The target is an acyl carrier protein from Streptomyces syringium.

Target sequence: MSGVYDAVFGVLTGTLAVPAAEVGPQRDLDALHLDSLARAELALTLKELLGVPCSDHDVPATATVGGLAALLDARLADRTRAPGGEAP

Starting nanobody binder, numbered sequentially: EVQLLESGGGLVQPGGSLRLSCAASGRTFSILDMGWFRQAPGKGREFVATIRWSTGSTYYGDSVKGRFTISRDNSKNTAYLQMNSLRAEDTAVYYCAAEVFIFSGGRVIGLKEYWGQGTQVTVSS

Computed backbone of the complex, before any changes:
Amino acid sequence: MSGVYDAVFGVLTGTLAVPAAEVGPQRDLDALHLDSLARAELALTLKELLGVPCSDHDVPATATVGGLAALLDARLADRTRAPGGEAP
Amino acid sequence: EVQLLESGGGLVQPGGSLRLSCAASGRTFSILDMGWFRQAPGKGREFVATIRWSTGSTYYGDSVKGRFTISRDNSKNTAYLQMNSLRAEDTAVYYCAAEVFIFSGGRVIGLKEYWGQGTQVTVSS
């Protein structure tokens, strides 16, 4: 639905090779068979992609894909009220 | 590749109104936010307004609060800036800007910032 959800989906299905058919907003990370190392990699990748705080504490096995996306969307909103501002 | 197509600028008298439009088009992308910045001659670029695409939440620069309204039409990937009660100090080139997620092969390949070419708004008696 959101662009942040699409980004989380993309990292799960690309970097972490989770089958796309298994990913949905209500699926928890345990249901996607992500161990603690994979969840840490997920957090690091999303932190680097989005430029917001994201650590292993944000990606417990019980987190849902939709819940993670909502958390990160809120953190993106908290950066500033404006997108990156430098124009050509 | 995403392009931002701007329209709606021009010359207007003080107290008048203008509506700017900015449409995103291109290959597979998802919009995070869209908005406007402006630059008057000899001045730095100033934040005007932005809208978060997922929620419709809006944010405004202090100099335009209460006079400008940003909105969006999801079906057209388009944002609108309604500018009311225009003043001489609103004279500037207005640049549409967007942050978007870029996808290739089902994979996010970036969160990228795109800018329009700018449109002149002149408020003059």

All structures and outcomes here are computed predictions, not experimental measurements.

## Round 1

Q: The binder changes S to L at position 54 (CDR2), L to Y at 111 and E to K at 113 (both CDR3). The old residues graze target S2/D73, L49 and G85/E86, respectively. What happens?

A: By the model, binding is about as likely, so the start remains the running best. L54 and K113 gain hydrogen bonds to target S2 and A82, perhaps offset by binder E99 losing its salt bridge to target R79.

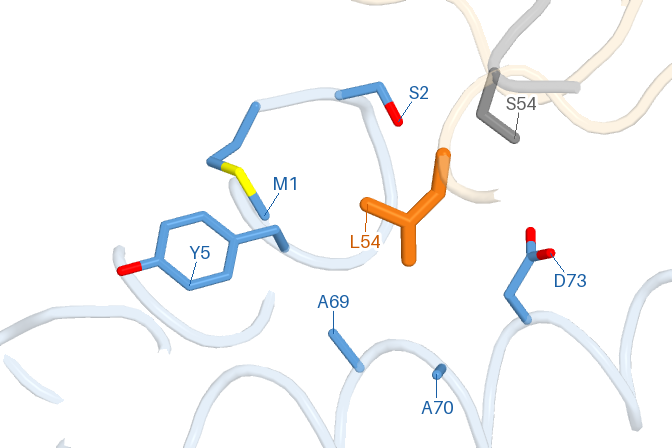
S to L at position 54 near target S2 and D73, with the old side chain gray, the new one orange and target residues blue. Here and below, any dashes link polar atoms that lie close in one sampled model; the text goes by what most predictions agree on, which may be fewer bonds.

## Round 2

Q: In CDR3, F101 rests against target G3, V4, A7 and L50, while E113 skims G85 and E86. What follows from F to Q at position 101 with E to S at 113?

A: The variant is less likely to bind, by the model, and is dropped. Its placement is uncertain. A polar amide probably suits that nonpolar patch poorly, though either substitution could contribute.

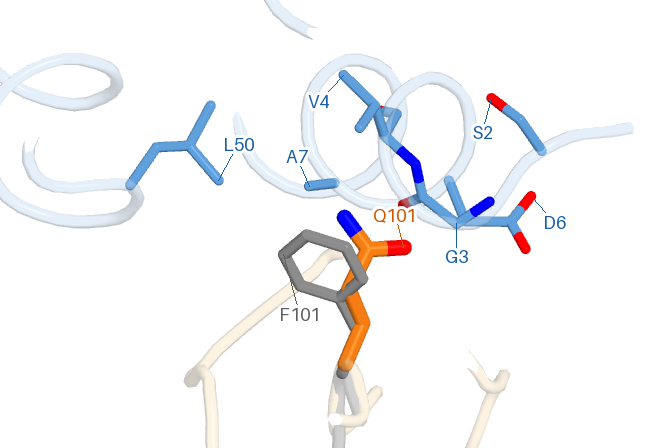
F to Q at position 101, overlaid on the earlier pose near target V4, A7 and L50.

## Round 3

Q: Binder E113 hardly reaches target G85 and E86. How does E to W at position 113 fare alone?

A: The model rates it more likely to bind, making it the running best. W113 lies against target T80, although binder F101 loses A7 and L50. Trading an acid near target E86 for a broad ring plausibly helps.

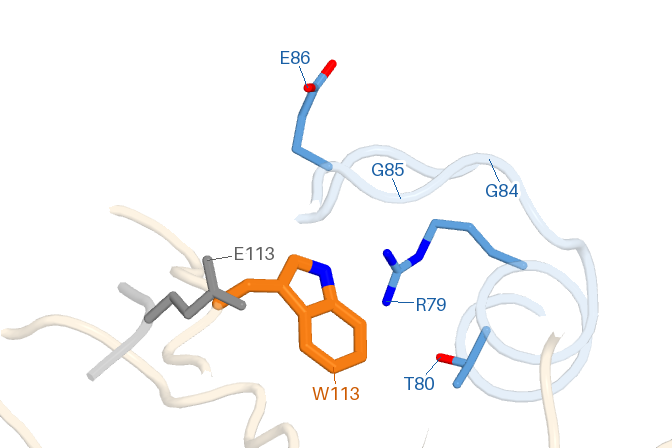
E to W at position 113 beside target T80 and E86.

## Round 4

Q: Binder F101 now touches target G3 and V4. What does F to Y at position 101 do?

A: Binding becomes far less likely, by the model, and F stays. No reliable pose emerges. The added hydroxyl may lack room or a hydrogen-bond partner.

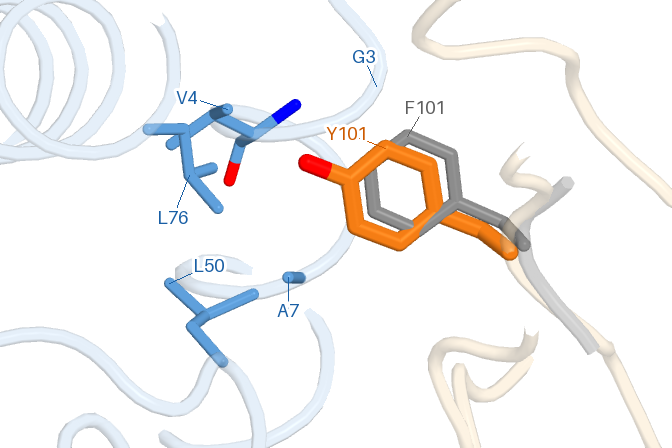
F to Y at position 101 near target G3 and V4.

## Round 5

Q: Binder L32 (CDR1) contacts target L76, and binder L111 contacts L50. What about L to V at position 32 with L to I at 111?

A: This pair is much less likely to bind, by the model, and is discarded. With no dependable pose, the cause is unclear, though branching nearer the backbone could spoil either fit.

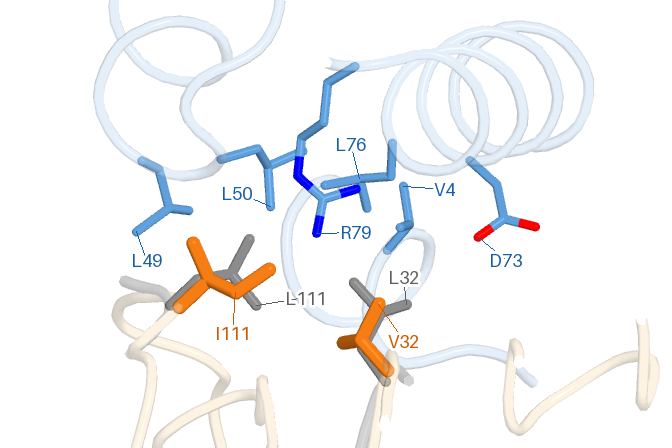
L to V at position 32 and L to I at 111 near target L50 and L76.

## Round 6

Q: The substitutions are L to P at position 32, R to Y at 52 (CDR2) and W to E at 113. The old residues touch target L76, D73 (by salt bridge and backbone hydrogen bond) and T80, respectively. What results?

A: The modelled chance of binding falls sharply, and the running best stands. The binder cannot be placed confidently. Undoing round 3, removing a charge pair and constraining CDR1 may all contribute.

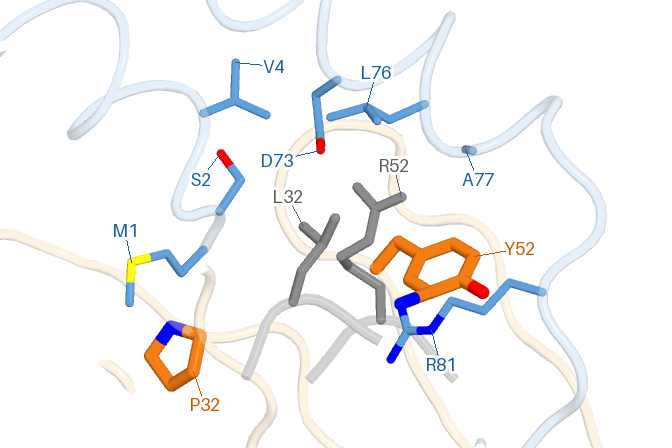
L to P at position 32 and R to Y at 52 near target D73 and L76.

## Round 7

Q: In CDR3, V108 meets target D6, A7 and L49, and G110 brushes L49. What comes of V to P at position 108 with G to D at 110?

A: The design is far more likely to bind, by the model, and becomes the running best. P108 covers target A7, G10, V11 and L49, while D110 stays peripheral. Binder S30 and S54 gain hydrogen bonds to target D6 and D73. Proline may stiffen the loop against this nonpolar helix face, but neither substitution is tested alone.

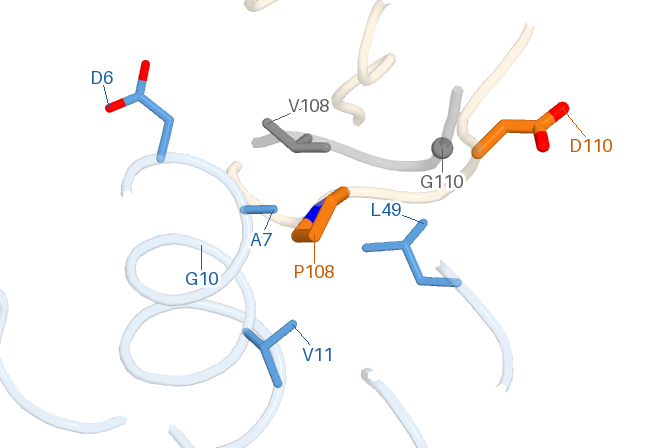
V to P at position 108 and G to D at 110 near target A7, G10, V11 and L49.

## Round 8

Q: Binder F101 now spans target G3, V4, A7, L49 and L50. How does F to H at position 101 compare?

A: By the model, it is far less likely to bind, so F remains. The pose is unresolved. A smaller, polar ring probably matches this greasy patch badly.

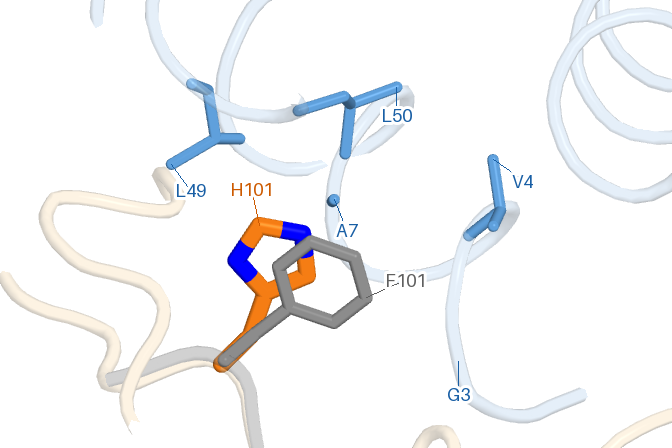
F to H at position 101, overlaid on the earlier pose near target V4, A7 and L50.

## Round 9

Q: Binder S30 (CDR1) hydrogen-bonds to target G3 and D6. In CDR3, F103 touches target D6 and A7, and R107 hydrogen-bonds to G14's backbone. What follows from S to G at position 30, F to Y at 103 and R to I at 107?

A: Binding is more likely, by the model, and all three join the running best. G30 has no steady contact, Y103 hydrogen-bonds to target A7's backbone, and I107 rests on G14. Binder D33 gains a salt bridge to target R79. The new bonds may outweigh those lost, but the credit cannot be divided.

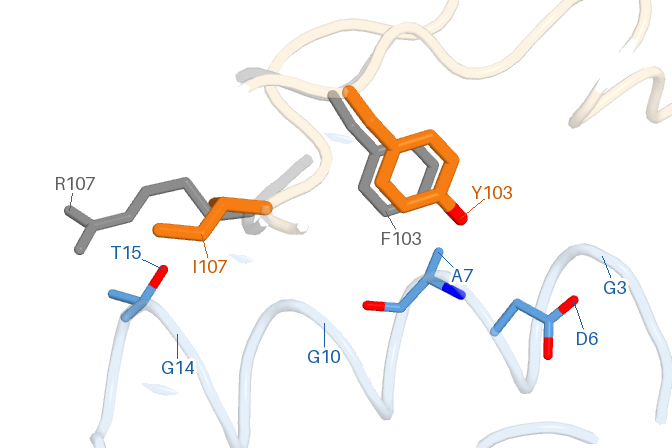
F to Y at position 103 and R to I at 107 near target A7 and G14.

## Round 10

Q: Binder D33 (CDR1) forms salt bridges with target R79 and R81, while S57 (CDR2) has no steady contact. What about D to S at position 33 with S to T at 57?

A: The model finds this more likely to bind, and it becomes the running best. Neither new residue holds a contact. Binder L32 shifts from target L76 to G3 and V4, and framework F47 gains target T80. The contacts do not clearly explain the gain.

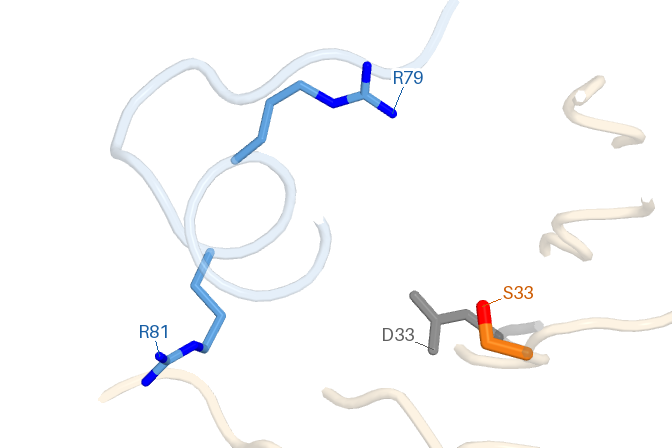
D to S at position 33 near target R79 and R81.

## Round 11

Q: Binder R52 makes a salt bridge and backbone hydrogen bond with target D73, and I109 (CDR3) grazes L49. What happens with R to H at position 52 and I to Y at 109?

A: The pair is less likely to bind, by the model, and is set aside. H52 merely touches target D73, and Y109 stays marginal. The lost charge pair is the likelier cause.

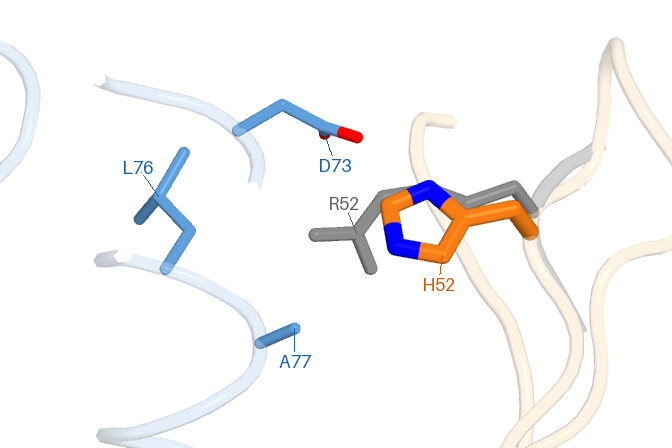
R to H at position 52 beside target D73.

## Round 12

Q: Binder I109 only skims target L49. What does I to L at position 109 do?

A: Predicted binding is about as likely, so I stays. L109 is equally peripheral, which probably explains the tolerance. Binder E99 loses its salt bridge to target R79 without evident cost.

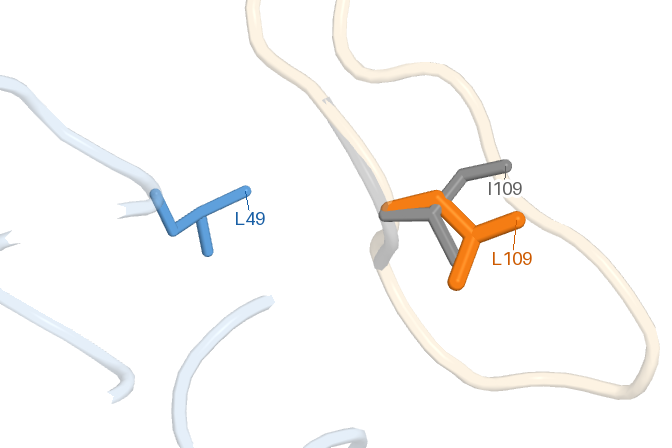
I to L at position 109 near target L49.

## Round 13

Q: Binder I107 leans on target G14. How does I to V at position 107 fare?

A: The model sees little difference, and the running best is unchanged. V107 still reaches target G14, suggesting the extra carbon is dispensable.

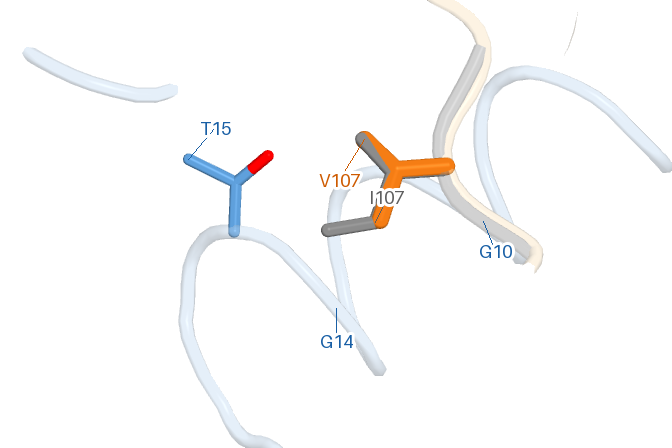
I to V at position 107 beside target G14.

## Round 14

Q: Binder P108 covers target A7, G10, V11 and L49. What results from P to Q at position 108?

A: Binding is much less likely, by the model, so P is kept. No trustworthy pose appears. Glutamine probably loosens the loop and brings polarity to a nonpolar surface.

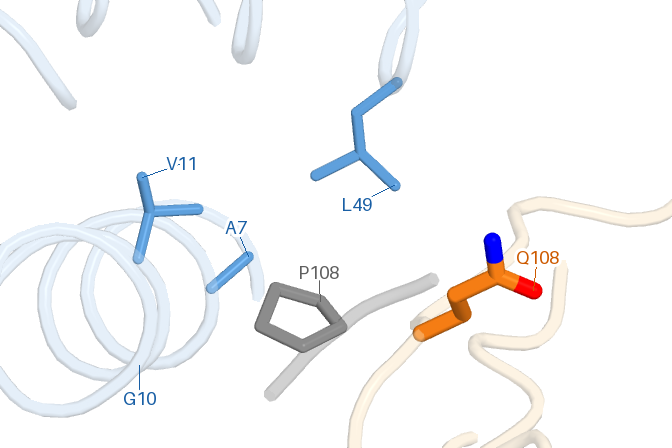
P to Q at position 108, overlaid on the earlier pose near target A7, V11 and L49.

## Round 15

Q: Binder F101 covers target G3, V4, A7, L49 and L50, Y103 bonds to A7's backbone, and L111 touches L76. What about F to V at position 101, Y to D at 103 and L to F at 111?

A: By the model, the trio is far less likely to bind, and it is dropped. Its placement is unreliable. Valine may underfill the patch, though the other substitutions could also matter.

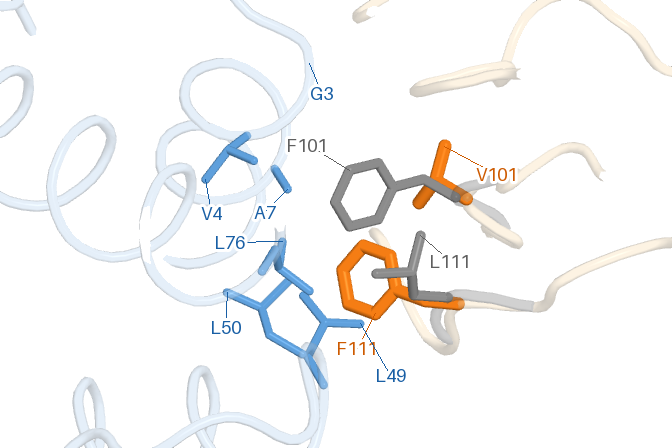
F to V at position 101 and L to F at 111, overlaid on the earlier pose near target V4, L50 and L76.

## Round 16

Q: Binder E99 (CDR3) pairs with target R79, F101 covers the patch around V4, and Y103 bonds to A7. What follows from E to D at position 99, F to E at 101 and Y to F at 103?

A: The predicted likelihood of binding drops steeply, and none is kept. The pose is uncertain. Burying a charge at 101 is the leading suspect, since earlier designs tolerate F103.

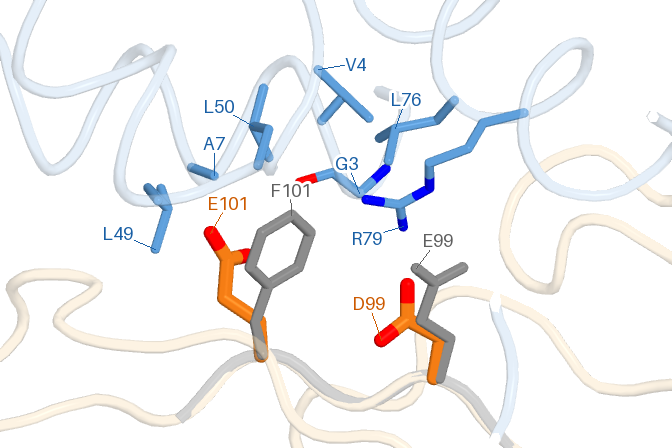
E to D at position 99 and F to E at 101, overlaid on the earlier pose near target V4 and R79.

## Round 17

Q: Binder Y103 bonds to target A7's backbone, and P108 sits against A7, G10, V11 and L49. What comes of Y to T at position 103 with P to S at 108?

A: The variant is much less likely to bind, by the model, and is discarded. It cannot be placed reliably. Small polar residues probably leave this helix face poorly covered.

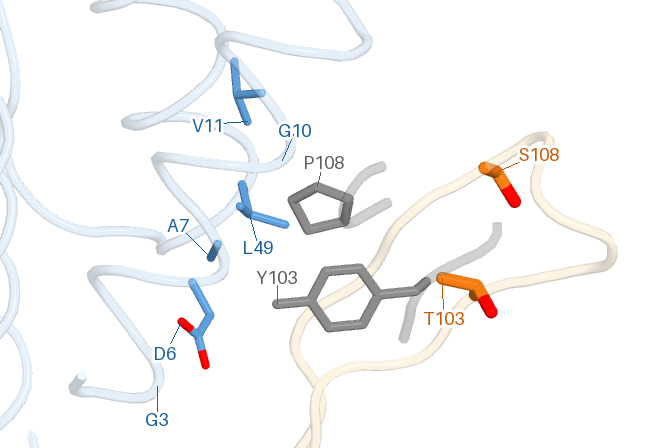
Y to T at position 103 and P to S at 108, overlaid on the earlier pose near target A7 and V11.

## Round 18

Q: Binder L32 touches target G3 and V4, and E99 pairs with R79. How do L to S at position 32 and E to N at 99 fare?

A: The model makes binding far less likely, so both originals stay. No clear pose forms. Losing leucine's nonpolar bulk may matter more, since round 12 tolerates losing the salt bridge.

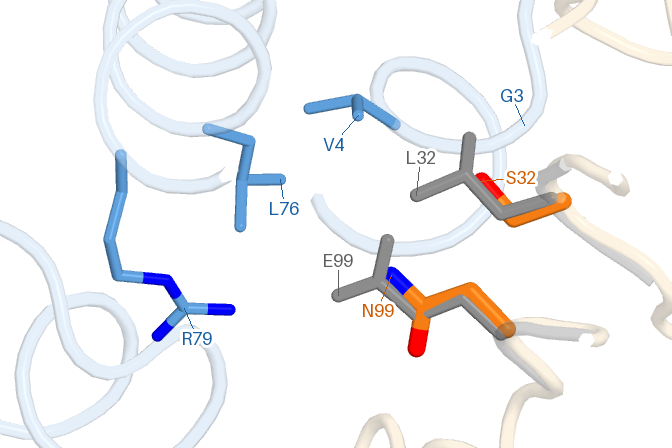
L to S at position 32 and E to N at 99, overlaid on the earlier pose near target V4 and R79.

## Round 19

Q: In CDR2, R52 forms its salt bridge with target D73, and Y59 lies against A77 and R81. What happens with R to N at position 52 and Y to V at 59?

A: This design is less likely to bind, by the model, and the running best holds. N52 hydrogen-bonds to target D73 without the charge pair, and V59 reaches only A77. Either loss could explain the decline.

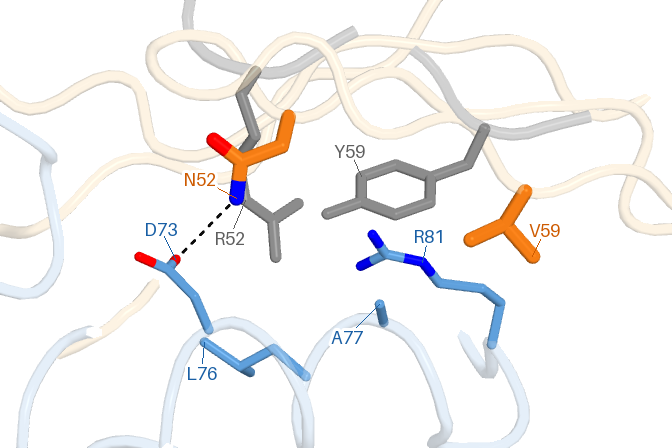
R to N at position 52 and Y to V at 59 near target D73, A77 and R81.

## The final design

The overall best comes from round 10 and carries the substitutions of rounds 3, 7, 9 and 10. By the model, it is far more likely to bind than the start, and its interface is confidently predicted.

Final sequence: EVQLLESGGGLVQPGGSLRLSCAASGRTFGILSMGWFRQAPGKGREFVATIRWSTGTTYYGDSVKGRFTISRDNSKNTAYLQMNSLRAEDTAVYYCAAEVFIYSGGIPIDLKWYWGQGTQVTVSS

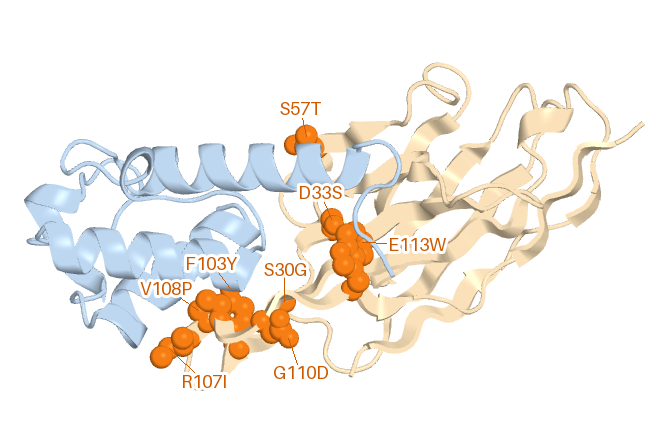
The final complex, with the target pale blue, the binder pale orange and side chains that differ from the start as orange spheres.

## What this target wants

The predictions favor nonpolar cover for the target's first helix and nearby L49 and L50. The binder supplies phenylalanine at 101, where even tyrosine or histidine is costly, and proline at 108. Tyrosine at 103 and isoleucine or valine at 107 extend that cover. Leucines at 32 and 111 also appear useful, though neither is changed alone.

Along the target's last helix, the predictions favor binder R52 opposite D73, tryptophan at 113 against T80, and probably Y59 against A77 and R81. Salt bridges to target R79 and R81 seem less important. They argue against polar or charged side chains at binder positions 101 and 108, and against giving up the positive charge at 52.